Engineer: The target is a bacterial glyoxalase: MEGEIVMTRGIDHIGMTVPSIEEATAFFQEAFGAEVSYDVQRPEQEPMAGDEVEKQLGLPEGTSIIHMRLLRIGDGPTFELFELGTEPDKEPLRISDIGIHHFAFYVDNIEQASERFEAAGGSLLSPPHSLDDEEDGPHNAGVYGKTPWGSLVELIKYPDGVDYPKGSEAPRWTPPKN

The starting design is a 71-residue minibinder: SPDVDSVSTPEAVRELLEQLMEEFAAVKGDIQGSAEVAALMFRAIFNLPDPEVQAEFRKELREEIREAYRQ

Predicted structure:
Amino acid sequence: MEGEIVMTRGIDHIGMTVPSIEEATAFFQEAFGAEVSYDVQRPEQEPMAGDEVEKQLGLPEGTSIIHMRLLRIGDGPTFELFELGTEPDKEPLRISDIGIHHFAFYVDNIEQASERFEAAGGSLLSPPHSLDDEEDGPHNAGVYGKTPWGSLVELIKYPDGVDYPKGSEAPRWTPPKN
Amino acid sequence: SPDVDSVSTPEAVRELLEQLMEEFAAVKGDIQGSAEVAALMFRAIFNLPDPEVQAEFRKELREEIREAYRQ
Repeated sequence: MEGEIVMTRGIDHIGMTVPSIEEATAFFQEAFGAEVSYDVQRPEQEPMAGDEVEKQLGLPEGTSIIHMRLLRIGDGPTFELFELGTEPDKEPLRISDIGIHHFAFYVDNIEQASERFEAAGGSLLSPPHSLDDEEDGPHNAGVYGKTPWGSLVELIKYPDGVDYPKGSEAPRWTPPKN
Repeated sequence: SPDVDSVSTPEAVRELLEQLMEEFAAVKGDIQGSAEVAALMFRAIFNLPDPEVQAEFRKELREEIREAYRQ
């Protein structure tokens, strides 16, 4: 077989620090039909803390992790939620900050997903709107919103596909069909 | 489970949250059961009409959940 050997098969999971895993679980279940897979750190256990944990995870000095939970949302990768012993005093990242500032959820019905998002306690920043340039299409749409604790998320659909420029050989991931 | 959609004043929601917190504490070792009770508590807060009051209730509930796990 001619071609390159693929050594990385994709994103396995996404880490997200939240102020309360119970709150985040409730929100993701109501908004997106998330399901709890398991916890890897329970609040009943001794917190993950100390110099070795700080070094292994790159944590600021004195940081502890008291609860970790894995959620499944549709056909996407696992969300790995972290709750710290002391609620962080920094706000969630903005698009203007360096780092991972949002995640997008592909939805089949963006109007219904928008209503569900708000009914779950989220806040949309605008009504759903058209996409631009290569993502433009009469039925393609997106919208940004915030979780109840202020994290940025995006809802998106592109049933009209993407108009890839000439020479593009890496099509974007799309959710599997039912 | 209690009808969380039937209350909408801060006083009524606080009384409901006290009842649900006792349920949460009783099932906190059961991942699914505790997640279900917590969902009811946060849904009850969402029924409050004032977003600033909602935010205050959510902040308090987060700390109460942390305290329940410390017991």

Where does it sit?

Analyst: Against a target helix carrying E22, E23 and A26, and the loops nearby. Binder helix 2 supplies mostly hydrophobic side chains, while R58, R62 and R66 on helix 3 pair with target glutamates. All structures and outcomes here reflect a model's prediction of the interface rather than laboratory measurement.

Engineer: What does A38N/F42Y/R58N do?

Analyst: Predicted affinity decreases sharply. Binder A38 and F42 originally lie against target E22 and E23, and R58 forms a salt bridge with E23. The mutant cannot be placed reliably, so losing that charge pair is only one possible cause.

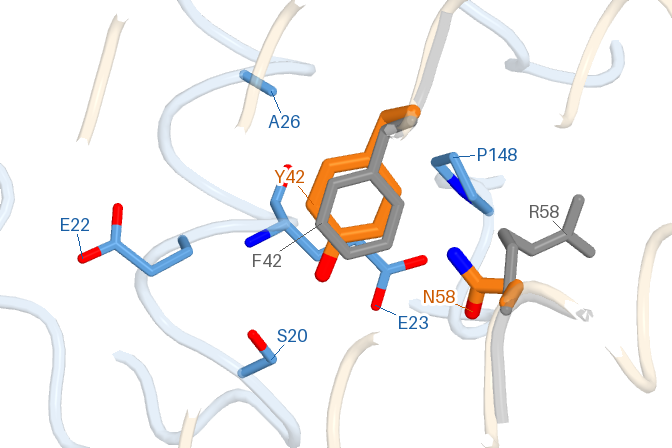
F42Y and R58N overlaid on the earlier pose near target E22, E23 and P148, with old side chains gray, new ones orange and target residues blue. These views use one predicted model apiece and draw its polar contacts as dashes; only those that persist from model to model count as bonds in the text.

Engineer: And A35T/A39I/E63Q?

Analyst: Predicted affinity increases greatly, making this the best design so far and the base for what follows. On helix 2, T35 rests on target T25, which alanine only grazes, and I39 reaches beyond target A26 to E30. Q63, on helix 3, just brushes target E87. Binder R58 gains a hydrogen bond to the backbone of target P148, though binder K28 and A38 lose contacts. Larger side chains plausibly fill space along the target helix, but no single mutation can take the credit.

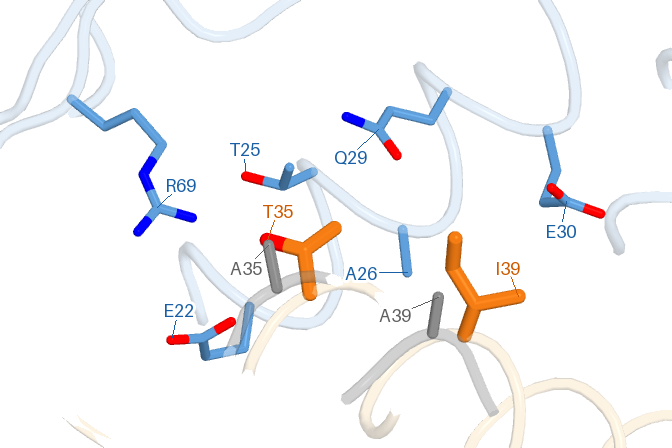
A35T and A39I beside target T25, A26 and E30.

Engineer: How about R58Q/Y69Q, both on helix 3?

Analyst: The predicted effect is negative. Q58 still hydrogen-bonds to target E23 and the P148 backbone, but cannot form the salt bridge. Q69 keeps tyrosine's hydrogen bond to target E22 while losing its packing against E22 and E44. Hydrogen bonds alone seem a poor substitute for charge and ring surface.

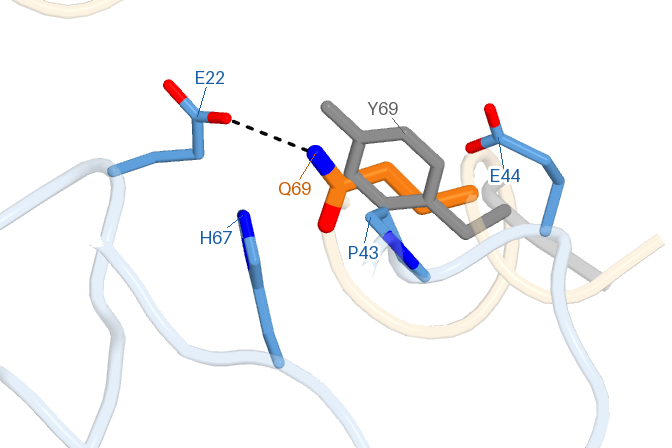
Y69Q near target E22, P43 and E44.

Engineer: What follows from R62A/I65A/R66H?

Analyst: It is predicted to diminish binding severely. Before the change, R62 bridges target E23 and E87, I65 contacts target E22, and R66 pairs with target E83 while bonding to the backbone of P19, L84 and G85. No dependable pose emerges, perhaps because the shorter side chains cannot span this network.

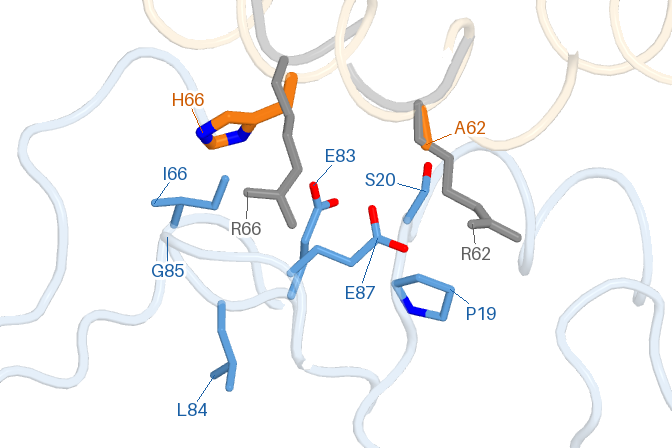
R66H and R62A on the earlier pose, with target P19, E83 and E87.

Engineer: What about T35Y/R58D/R66F?

Analyst: Predicted affinity decreases steeply, and the binder's placement becomes uncertain. Aspartate would put a negative charge beside target E23, and phenylalanine cannot donate arginine's hydrogen bonds to the target backbone. Tyrosine also adds bulk near target T25, although the three effects cannot be separated.

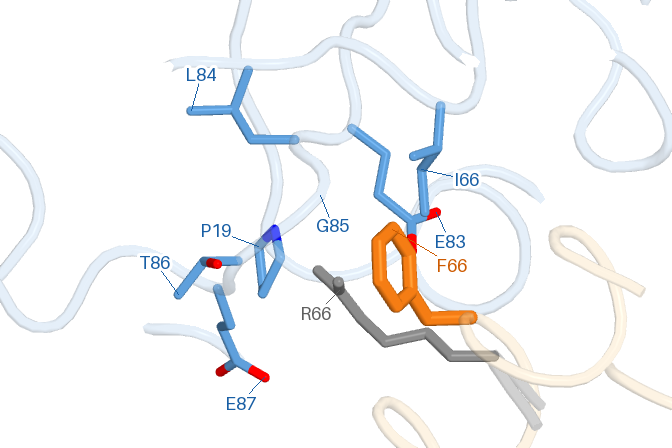
R66F superimposed on the earlier pose beside target E83, L84 and G85.

Engineer: How does I39M/F42W/I65L fare?

Analyst: The predicted effect is strongly negative. M39 and L65 keep their predecessors' partners, and W42 extends from target E23 to E22 and A26. Meanwhile binder R58 loses its hold on target P148. The larger ring might disturb its neighbours, but the contacts do not fully explain so large a drop.

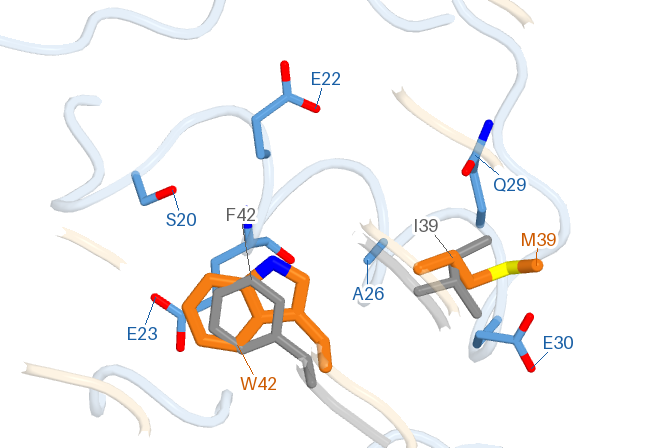
I39M and F42W alongside target E22, E23, A26 and E30.

Engineer: And K28E/R62M/R70I?

Analyst: This mutant is predicted to diminish binding greatly. M62 preserves the packing against target P19 and S20 but gives up the salt bridges to E23 and E87. Binder loop residue 28 loses its faint touch on target E44, and position 70 has no lasting contact either way. Binder F46, R58 and Y69 also shed contacts. Removing positive charge near an acidic surface is a likely contributor.

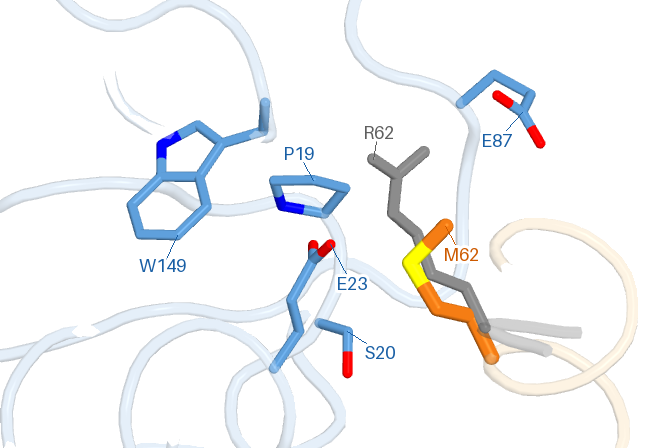
R62M among target P19, S20, E23 and E87.

Engineer: What happens with I39L/Y69W?

Analyst: There is a large decrease in predicted affinity. L39 still meets target A26 and E30. W69 retains only target P43, losing tyrosine's hydrogen bond to E22 and its packing against E22 and E44. Extra contacts from binder A38 and F42 do not compensate. That suggests tyrosine fits better, though leucine's different shape may also matter.

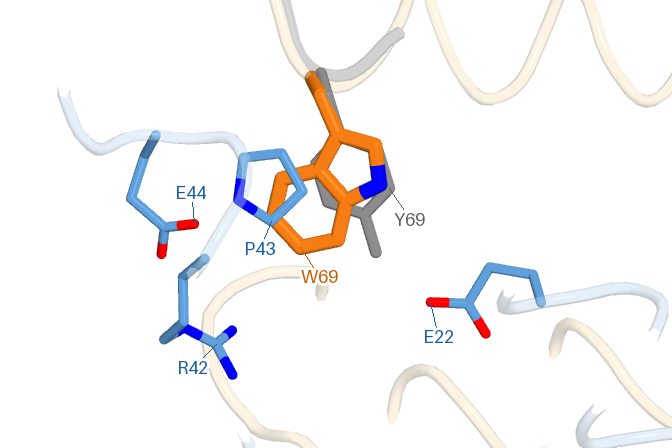
Y69W with target E22, P43 and E44.

Engineer: What does F42K/F46D do on helix 2?

Analyst: Its predicted effect is heavily negative. The original rings cover target E23 and the patch at E118, A119 and G121. With charged replacements there is no trustworthy pose. Lysine might seem suited to E23, but the pair removes much hydrophobic surface, and aspartate could be repelled by E118.

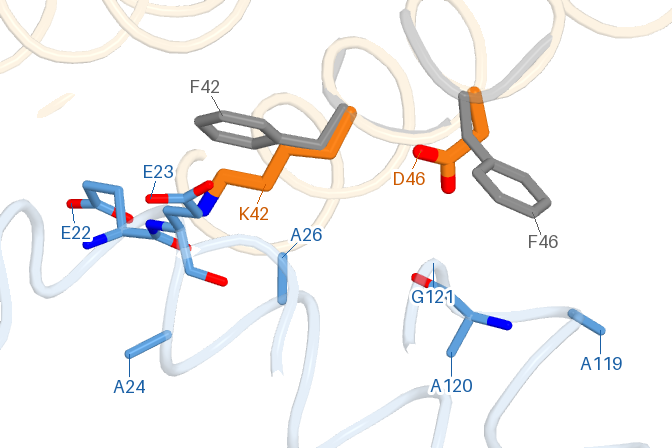
F42K and F46D mapped onto the earlier pose near target E23, A119 and G121.

Engineer: And T35N/F42K/R58F?

Analyst: Predicted affinity decreases a great deal. These positions normally contact target T25, E23 and P148, but the mutant's arrangement is too uncertain to read. Swapping the ring and the positive charge around E23 may fail because each needs its own location, with asparagine's contribution unknown.

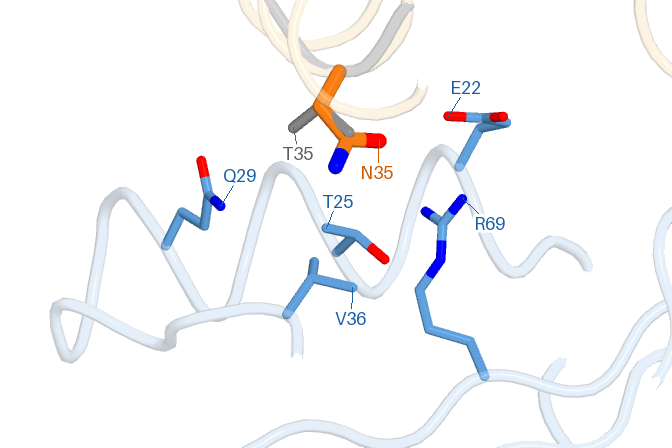
T35N placed on the earlier pose near target T25, Q29 and V36.

Engineer: What about G29Y/S34T?

Analyst: It is predicted to boost binding, and both mutations join the best design so far. In the binder loop before helix 2, glycine hardly reaches target R42 and E44, whereas Y29 lies against E44. T34, like serine, only skims target E22. Binder K28 regains its backbone hydrogen bond to target R42, while binder Y69 gives up E44. The new ring is a plausible cause, but it is not tested alone.

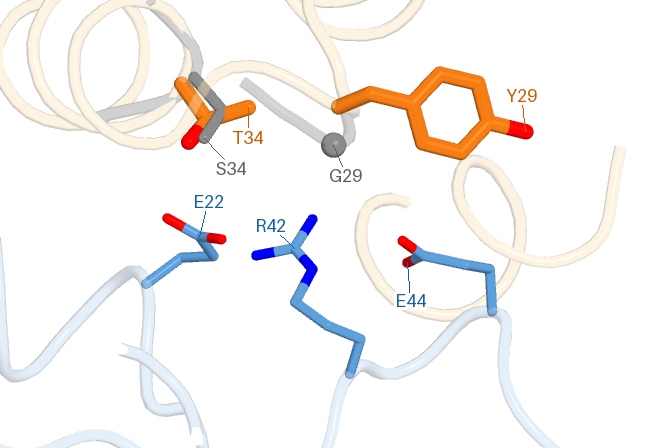
G29Y and S34T near target E22, R42 and E44.

Engineer: From there, how does I31K/F42Y/Y69H do?

Analyst: The predicted effect is very negative, with no well-defined pose. On helix 2, lysine would bring charge to the hydrophobic contact between I31 and target V36. Y42 adds a hydroxyl near target E23, and H69 may be too short to reach target E22. Any of these could contribute.

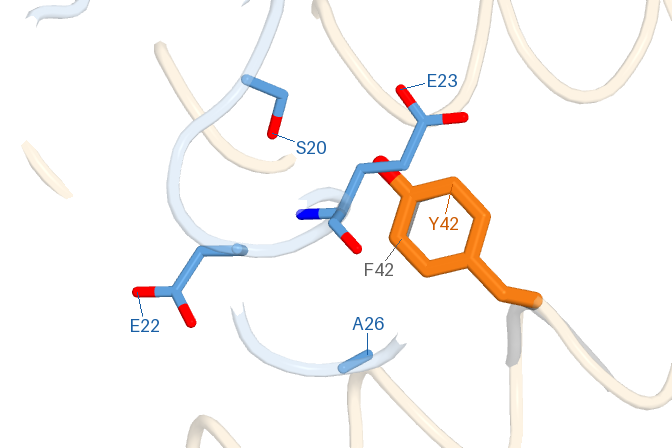
F42Y overlaid on the earlier pose beside target E22, E23 and A26.

Engineer: And I31Q/F46S/Y69I?

Analyst: Predicted affinity decreases sharply. Q31 still meets target V36, but S46 scarcely reaches target A119 and G121, which phenylalanine covers. I69 keeps target P43 and loses E22. Binder T34 picks up a hydrogen bond to E22, while binder K28, T35 and R58 lose contacts. Removing both rings probably leaves the interface poorly filled.

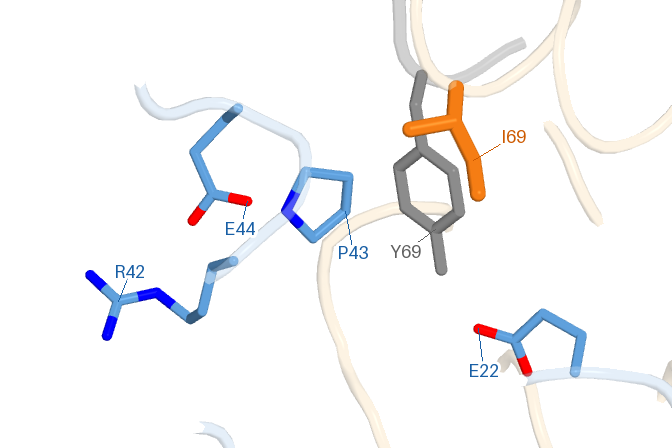
Y69I beside target E22, P43 and E44.

Engineer: What comes of T34H/R66V?

Analyst: It is predicted to diminish binding. H34 remains at the fringe of target E22. V66 touches target I66, replacing arginine's salt bridge to target E83 and its hydrogen bonds to the backbone. Binder R62 loses its bridge to target E87, and binder K28 and Y29 lose contacts too. A small hydrophobic contact seems not to repay that polar network.

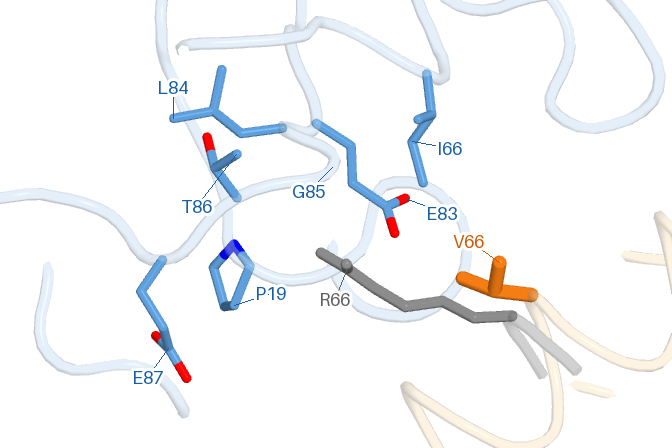
R66V with target I66, E83, L84 and G85.

Engineer: How about T35Y/A38V/R66L?

Analyst: Predicted affinity decreases greatly. Y35 spreads from target T25 to Q29 and V36, V38 settles against target E22 and A26, and L66 meets target P43 and I66. Yet arginine's polar bonds vanish, binder R62 loses target E87, and F24 on binder helix 1 leaves target E22. Every replacement of R66 tried so far belongs to a poorer mutant, suggesting that its bonds matter, though none is isolated.

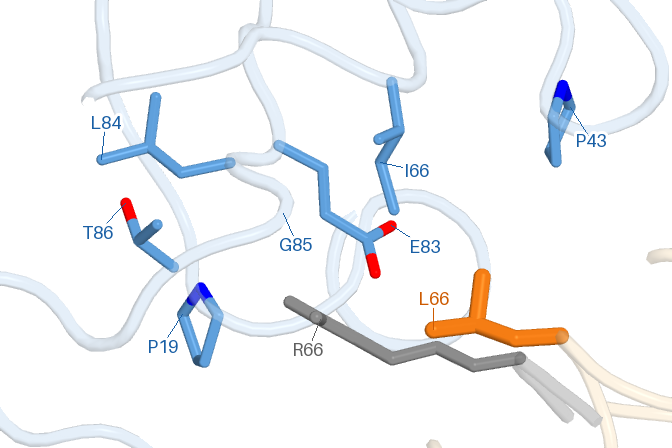
R66L near target P43, I66 and E83.

Engineer: And T35I/F46Y?

Analyst: Predicted affinity is essentially unchanged, so neither mutation is kept. I35 contacts target T25 as threonine does. Y46 keeps target G121 and trades A119 for A120 and P148. Both positions appear to tolerate similar shapes, unless opposing effects cancel.

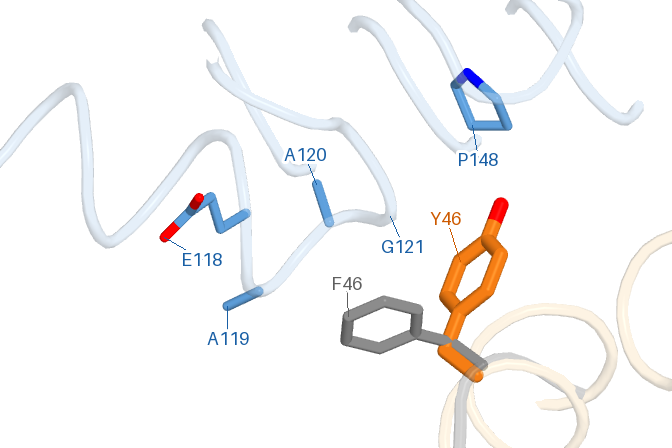
F46Y beside target A119, A120, G121 and P148.

Engineer: Which design is best overall?

Analyst: The one carrying G29Y/S34T/A35T/A39I/E63Q. Its predicted affinity is far above the starting design's, and its confidently modelled interface also includes a salt bridge from binder R43 to target E30. Its sequence is: SPDVDSVSTPEAVRELLEQLMEEFAAVKYDIQGTTEVAILMFRAIFNLPDPEVQAEFRKELRQEIREAYRQ

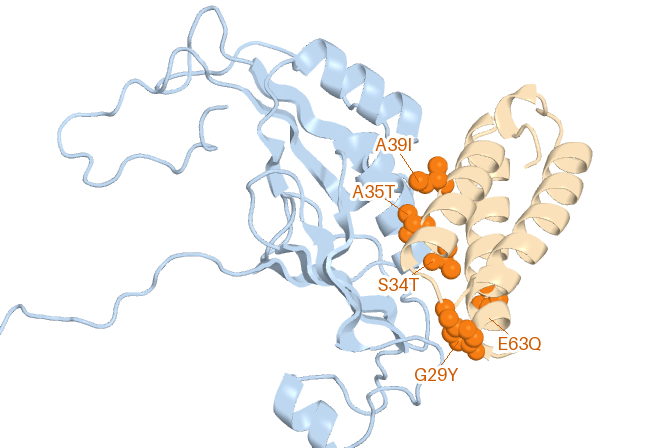
The final complex, with the target pale blue, the binder pale orange and side chains that differ from the start as orange spheres.

Engineer: What does this target want from a binder?

Analyst: The predictions favor arginines at binder positions 58, 62 and 66, where long, positive side chains reach target E23, E87, E83 and nearby backbone. They also favor tyrosine at 69, combining a hydrogen bond to target E22 with packing against P43.

On helix 2, they favor close, mostly hydrophobic packing: I31 on target V36, threonine or isoleucine at 35 on target T25, I39 on target A26 and E30, F42 on target E23, and phenylalanine or tyrosine at 46 by target G121. A loop tyrosine at 29, against target E44, appears useful too.

They disfavor removing the arginines, putting acidic residues near target glutamates, and placing charges at the hydrophobic positions. Added bulk, such as tryptophan at binder 42 or 69, is no guarantee of a better fit. Because every mutant combines mutations, these preferences for individual positions remain inferences.